Researcher: What surface of the target does the binder cover?

Modeller: Its first and fourth helices lie across a patch of strands and loops, with hydrophobic side chains flanked by charged ones, on the IrrE N-terminal-like domain-containing protein from Vagococcus vulneris. All structures and outcomes here are computed, and no experiment supports them.

Researcher: The target sequence is MSEVAILKNVIDELNVRGIKVIFLELDKHGYCVPQRNIIIINQNLNETDQLKVLFHELGHFNHIDYIELYKHTIYHSKMENEAECYAIQSLLEHHMLINDLEPGRVNYINFLESYNLDLKYAYVVKRILKDKITGRNSLFTKQSICFY

The starting minibinder is NSLSPEAENDVLNLLGKMIRIVLRDPDNGERNLRKIKAATRKVARKYGVDLQDLKPNMDAVEDALMGGASIQEIEELLIGLAVTIMDVIEALQ

Computed backbone of the complex, before any changes:
Amino acid sequence: MSEVAILKNVIDELNVRGIKVIFLELDKHGYCVPQRNIIIINQNLNETDQLKVLFHELGHFNHIDYIELYKHTIYHSKMENEAECYAIQSLLEHHMLINDLEPGRVNYINFLESYNLDLKYAYVVKRILKDKITGRNSLFTKQSICFY
Amino acid sequence: NSLSPEAENDVLNLLGKMIRIVLRDPDNGERNLRKIKAATRKVARKYGVDLQDLKPNMDAVEDALMGGASIQEIEELLIGLAVTIMDVIEALQ
Repeated sequence: MSEVAILKNVIDELNVRGIKVIFLELDKHGYCVPQRNIIIINQNLNETDQLKVLFHELGHFNHIDYIELYKHTIYHSKMENEAECYAIQSLLEHHMLINDLEPGRVNYINFLESYNLDLKYAYVVKRILKDKITGRNSLFTKQSICFY
Repeated sequence: NSLSPEAENDVLNLLGKMIRIVLRDPDNGERNLRKIKAATRKVARKYGVDLQDLKPNMDAVEDALMGGASIQEIEELLIGLAVTIMDVIEALQ
């Protein structure tokens, strides 16, 4: 499945859930207006980067069950690209929030098993957790823009 | 009451412009405030928004820009201003 097809499917599912995705000319990668259920993405990004931004901004919405959207993206991505890593990071951040966990207390095997993720993702999860403990942003930043 | 797609697009484009103003010259709060006020007045005039309804949001933006707040803090305030503008336009329509 191409990144274009994945992006379209995620947008369609978000529209069903009441979240509007809008593409505009921006000087940053994206932002959201949670009060209006709107996500805004820079139209000049390639589709992979647009998907990463979309998942990053989706993390601002507490009322949406986006775990299945993250899992779908992870399993249908054909490569360990930034969008796949970002979906894993978003799911991991959700896991820590709902279980009140600090990064240093996360059992990465339990995380992978809890969300039915393949163990091949262990390296990515361990790297994300290490970066959150040390404050380094080797994959992603905490900002609504960063890149992903 | 519902917000027309044209008004929504105009306010979201305003938000994008306001964020761009801050990102391109982050150390010039007074100039950025003047540009943000001018852009906001243009949209407000088009939709009949009373600028007094925007005053709490604009005062918060002014305080943040003049006080050297982080870009993230300023962006959050600009999003709030855009939401208030959309709310006011929606009530008029």

Each variant builds on the incumbent, the best design so far. What does Leu15 to Phe do in the binder's helix 1?

Modeller: It is predicted to be beneficial and becomes the incumbent. Leucine only grazes target Val33, whereas phenylalanine rests against target Tyr31 and Ile40. The larger ring probably fills hydrophobic space that leucine leaves open.

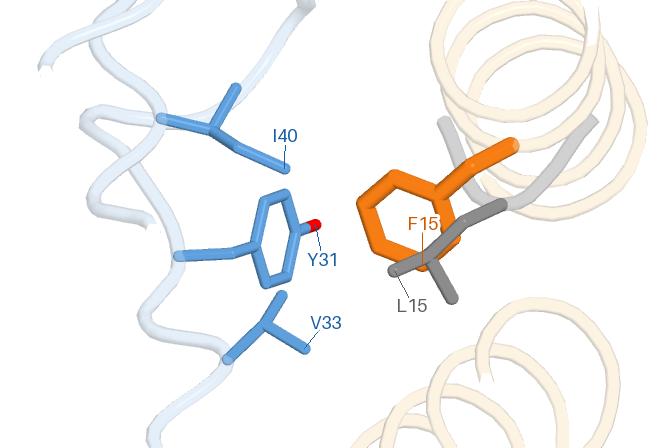
Leu15 to Phe near target Tyr31, Val33 and Ile40, with the old side chain gray, the new one orange and target residues blue. Each close-up shows one of several predicted models, with close polar atoms joined by dashes; a bond that most other predictions lack is treated as absent in the text.

Researcher: And Leu12 to Gln in helix 1, with Glu90 to Lys in helix 4?

Modeller: The predicted effect is strongly negative, so both are dropped. No reliable pose emerges. Leu12 sits against target Ile22 and Ile38, and Glu90 pairs with target Arg36. A polar group among isoleucines or a positive charge facing arginine could each be responsible.

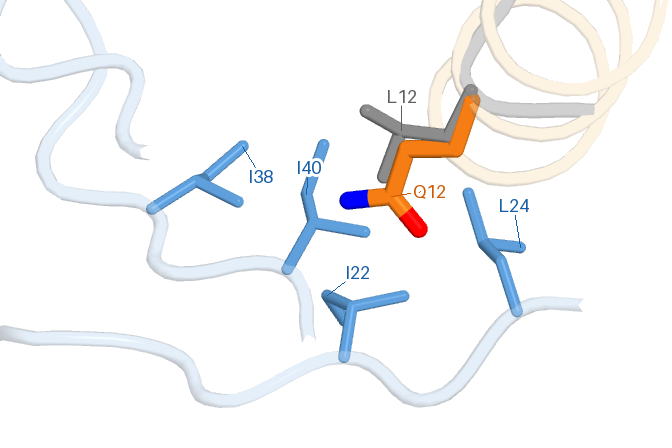
Leu12 to Gln, overlaid on the earlier pose, near target Ile22, Leu24, Ile38 and Ile40.

Researcher: What about Leu3 to Ile in a loop, with Leu51 to Val in helix 3?

Modeller: These are predicted to be neutral, and the incumbent stays. Either residue at 3 only brushes target Arg36, and neither at 51 holds a target contact.

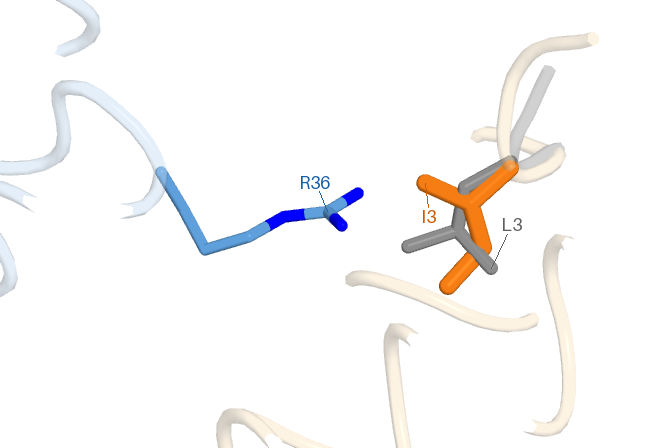
Leu3 to Ile near target Arg36.

Researcher: Suppose helix 1 takes Glu8 to Trp, Ile19 to Leu and Arg24 to Met?

Modeller: That is predicted to be highly deleterious and is discarded. The binder cannot be placed with confidence. The changes remove the charges that pair Glu8 with target Lys20 and Arg24 with target Glu25 and Asp27, and reshape a side chain touching target Tyr31. Their effects cannot be separated.

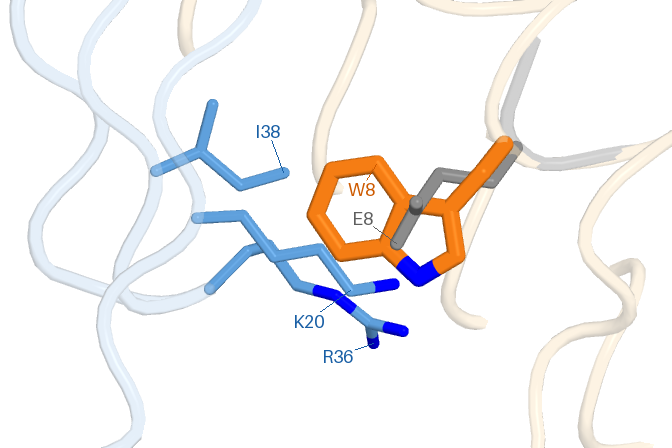
Glu8 to Trp, overlaid on the earlier pose, near target Lys20, Arg36 and Ile38.

Researcher: How does Ile79 to His fare in helix 4?

Modeller: Its predicted effect is severely negative, so isoleucine stays. Ile79 nestles against target Val33, and histidine alone is enough to leave the pose uncertain. A flat, polar ring probably suits this hydrophobic spot poorly.

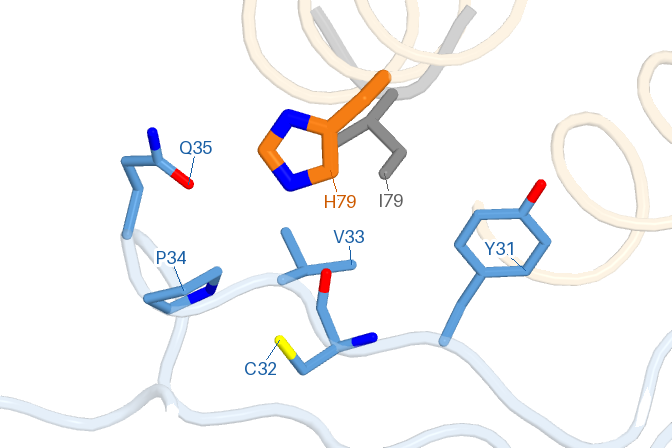
Ile79 to His near target Tyr31, Val33 and Gln35.

Researcher: And Gly16 to Ser in helix 1, with Asp87 to Glu in helix 4?

Modeller: The pair is predicted to be neutral and is not kept. Serine adds a hydrogen bond to the backbone of target Glu25, which glycine only skims, while Glu87 loses aspartate's salt bridge to target Arg36. Gain and loss may cancel.

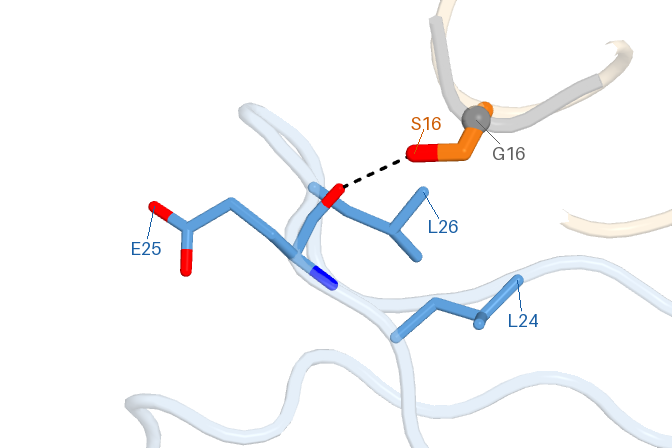
Gly16 to Ser near target Leu24, Glu25 and Leu26.

Researcher: What of Glu6 to Gln and Phe15 to Leu in helix 1, plus Gly80 to Asp in helix 4?

Modeller: The predicted effect is negative, and the incumbent stands. Leu15 keeps target Tyr31 but loses Ile40, a plausible cost. Position 6 has no lasting contact either way, and Asp80 merely comes within reach of target Gln35.

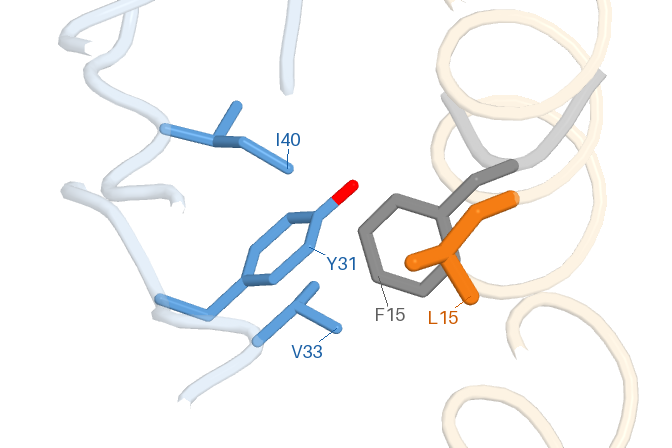
Phe15 to Leu near target Tyr31, Val33 and Ile40.

Researcher: And Phe15 to Leu with Pro56 to Asp and Ala60 to Pro, both in helix 3?

Modeller: This variant is predicted to be deleterious and is set aside. Leu15 loses target Tyr31 and Ile40, again suggesting that this pose prefers the ring. Positions 56 and 60 stay off the target, though a new proline could disturb their helix.

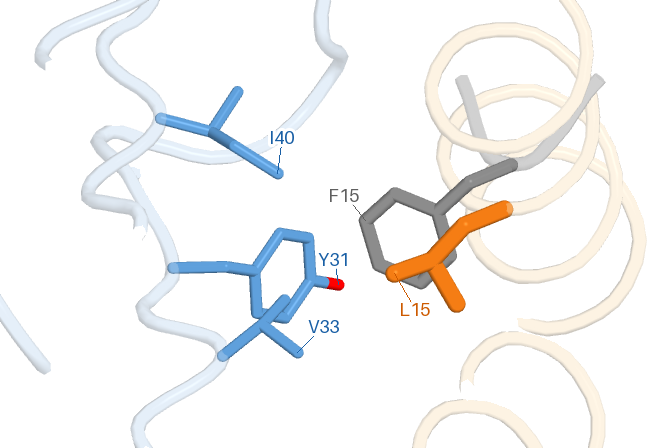
Phe15 to Leu beside target Tyr31, Val33 and Ile40.

Researcher: What happens with Glu8 to Lys and Arg24 to Gln in helix 1?

Modeller: The predicted effect is positive, giving a new incumbent. The pose shifts. Lys8 trades the salt bridge with target Lys20 for a hydrogen bond to the backbone of target Arg36 and packing against Ile38. Gln24 gives up arginine's pairing with target Glu25 and Asp27, and binder Phe15 moves from target Tyr31 to Leu24. The new seating may outweigh the lost bridges.

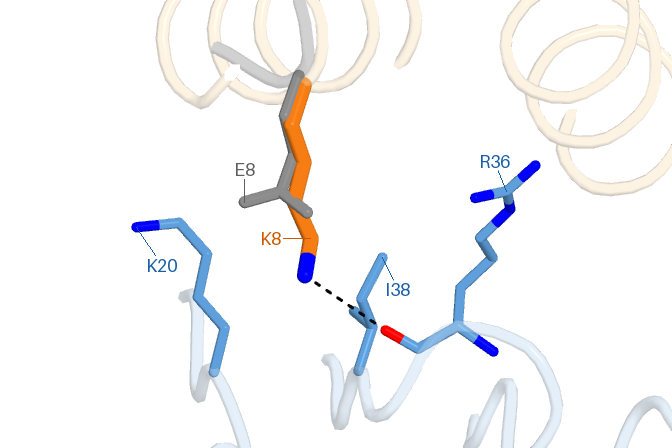
Glu8 to Lys, with the old binder overlaid on the new pose, near target Lys20, Arg36 and Ile38.

Researcher: How about Lys8 to Glu and Lys17 to Leu in helix 1, with Glu62 to Lys in helix 3?

Modeller: They are predicted to be deleterious and are not adopted. Glu8 regains target Lys20, and the pose shifts, returning binder Phe15 and Ile19 to target Tyr31. Positions 17 and 62 hold no contacts before or after, so position 8 is the likeliest cause.

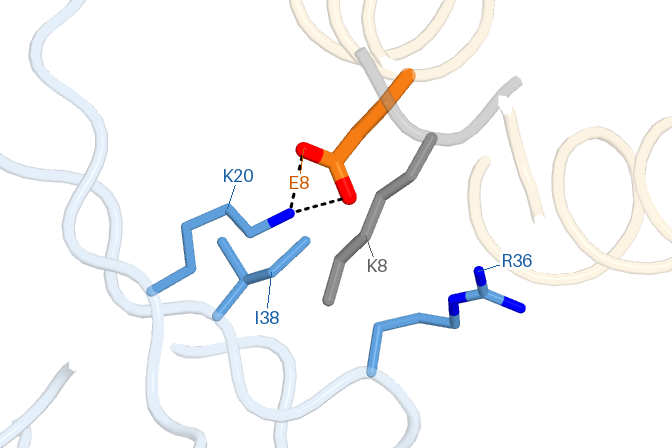
Lys8 to Glu near target Lys20, Arg36 and Ile38.

Researcher: And Gln72 to Tyr, Glu76 to Asp and Val83 to Leu, all in helix 4?

Modeller: The predicted effect is strongly negative, so none is retained. No dependable pose results. In the incumbent, Gln72 hydrogen-bonds to target Asp27, Glu76 lies against target Ile145 and Phe147, and Val83 grazes target Val33 and Gln35. Added bulk at 72 or 83, or shorter reach at 76, might spoil the fit.

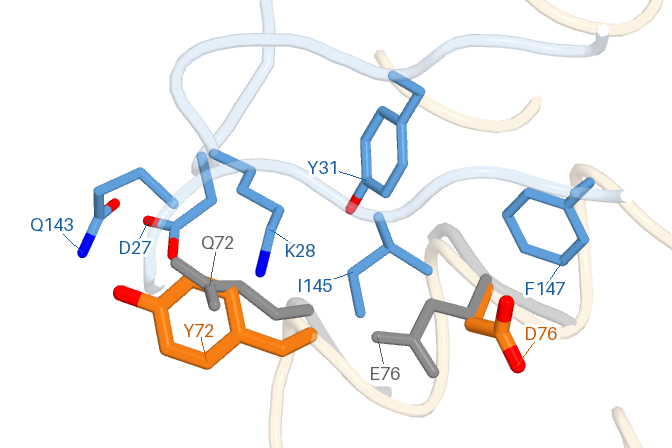
Gln72 to Tyr and Glu76 to Asp, overlaid on the earlier pose, near target Asp27, Lys28, Tyr31, Ile145 and Phe147.

Researcher: What does Gln24 to Arg do alone in helix 1?

Modeller: It is predicted to be neutral, and glutamine remains. Neither residue engages the target in this pose, which points to Lys8 as the source of the earlier gain.

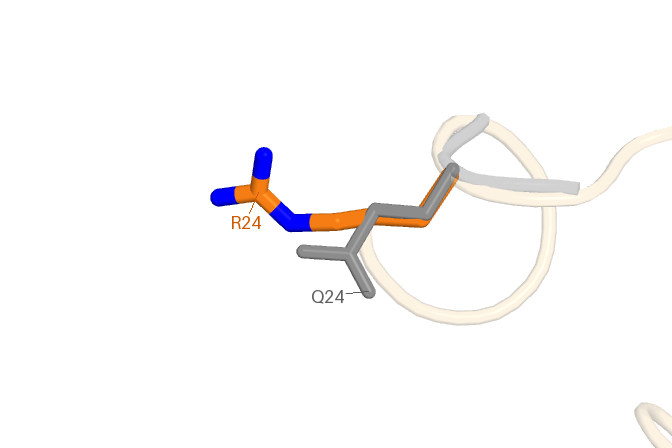
Gln24 to Arg, with no target residue near enough to draw.

Researcher: What about Lys8 to Tyr and Phe15 to Leu in helix 1, with Gln72 to Arg in helix 4?

Modeller: Together they are predicted to be beneficial and form the new incumbent. Tyr8 keeps lysine's contacts and also leans on target Lys20. Arg72 turns a hydrogen bond with target Asp27 into a salt bridge and adds a backbone hydrogen bond with target Tyr31. Leu15 holds target Leu24 but loses Ile40, which binder Ile79 picks up, perhaps making the ring dispensable. No single change can be credited.

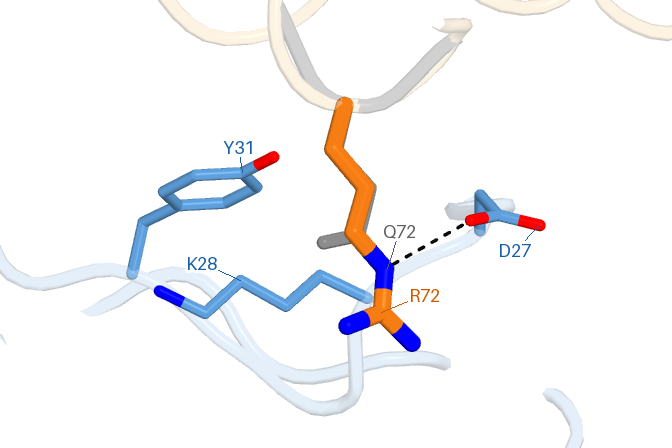
Gln72 to Arg, with the old binder overlaid on the new pose, near target Asp27, Lys28 and Tyr31.

Researcher: And Tyr8 to Glu and Asn9 to Asp in helix 1, with Arg72 to Gln in helix 4?

Modeller: The predicted effect is positive, and all three carry forward. Glu8 gives up tyrosine's contacts for a salt bridge with target Lys20, and Asp9 makes another where asparagine offers a hydrogen bond. Gln72 returns to hydrogen bonding with target Asp27 and keeps the Tyr31 bond. Paired acids may explain why Glu8 fits now, though nothing isolates them.

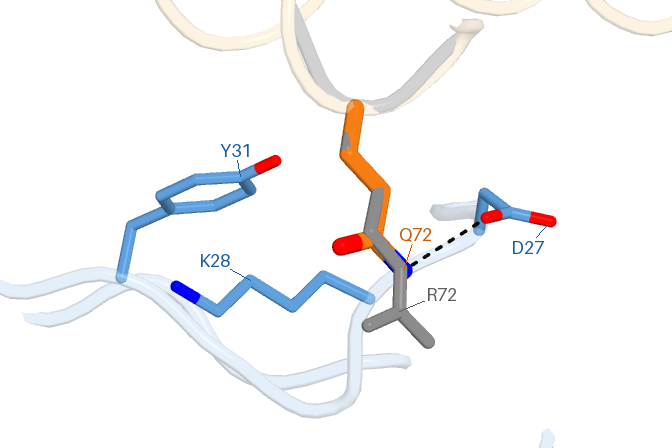
Arg72 to Gln near target Asp27, Lys28 and Tyr31.

Researcher: How do Leu15 to Ile and Leu23 to Met fare in helix 1?

Modeller: They are predicted to be deleterious, so both leucines stay. Position 15 still meets target Leu24, and 23 still meets target Glu25 and Leu26. Binder Ile19 loses target Leu26, but the contacts otherwise explain little.

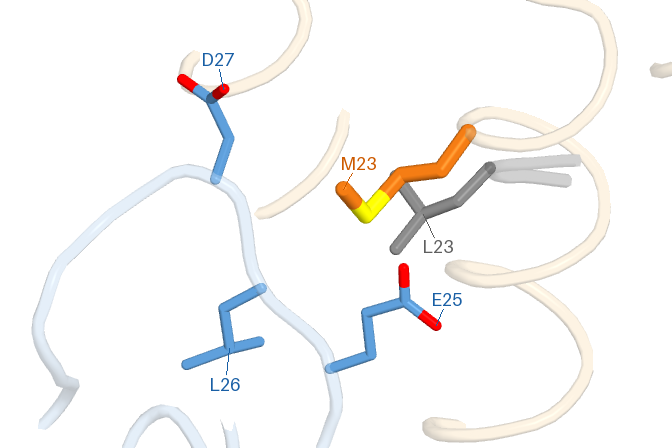
Leu23 to Met near target Glu25, Leu26 and Asp27.

Researcher: And Glu76 to Met in helix 4?

Modeller: That is predicted to be neutral, leaving the incumbent in place. Both side chains lie against target Tyr31, so the charge seems unimportant here.

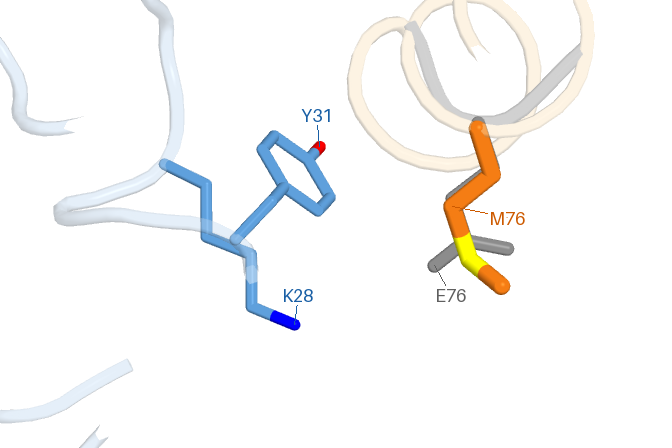
Glu76 to Met near target Lys28 and Tyr31.

Researcher: Which design is best overall?

Modeller: The incumbent, whose interface is confidently modelled and is predicted to be far better than the starting one. Only Asn9 to Asp and Arg24 to Gln distinguish it from the start.

Its sequence is NSLSPEAEDDVLNLLGKMIRIVLQDPDNGERNLRKIKAATRKVARKYGVDLQDLKPNMDAVEDALMGGASIQEIEELLIGLAVTIMDVIEALQ

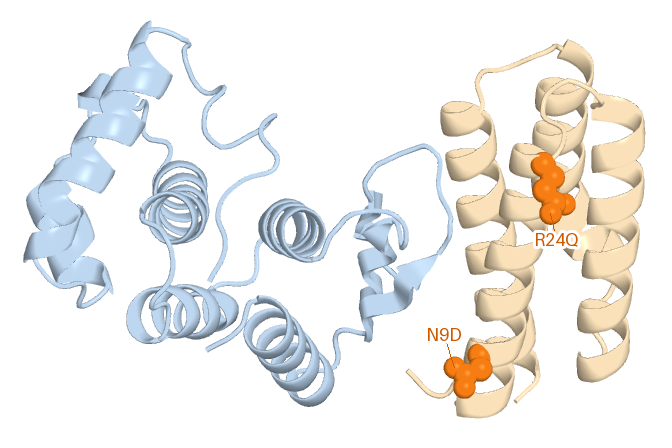
The final complex, with the target pale blue, the binder pale orange and side chains differing from the start as orange spheres.

Researcher: What does this target want from a binder?

Modeller: The predictions favor a hydrophobic center with acids at its edges. Binder Leu12, Leu15, Ile19 and Leu23 cover target Ile22, Ile38, Leu24 and Leu26, while Ile79 meets target Tyr31, Val33 and Ile40. Glu8 and Asp9 pair with target Lys20, and Asp87 and Glu90 with target Arg36. Binder Arg20 pairs with target Glu25, and Gln72 and Glu75 hydrogen-bond around target Asp27, Lys28 and Tyr31.

The preferred residues at 8 and 15 appear to depend on the pose and their neighbors. The clearest thing to avoid is histidine at 79. A polar residue at 12, a positive charge at 90, tryptophan at 8 and tyrosine at 72 are also suspect, though each appears only alongside other changes.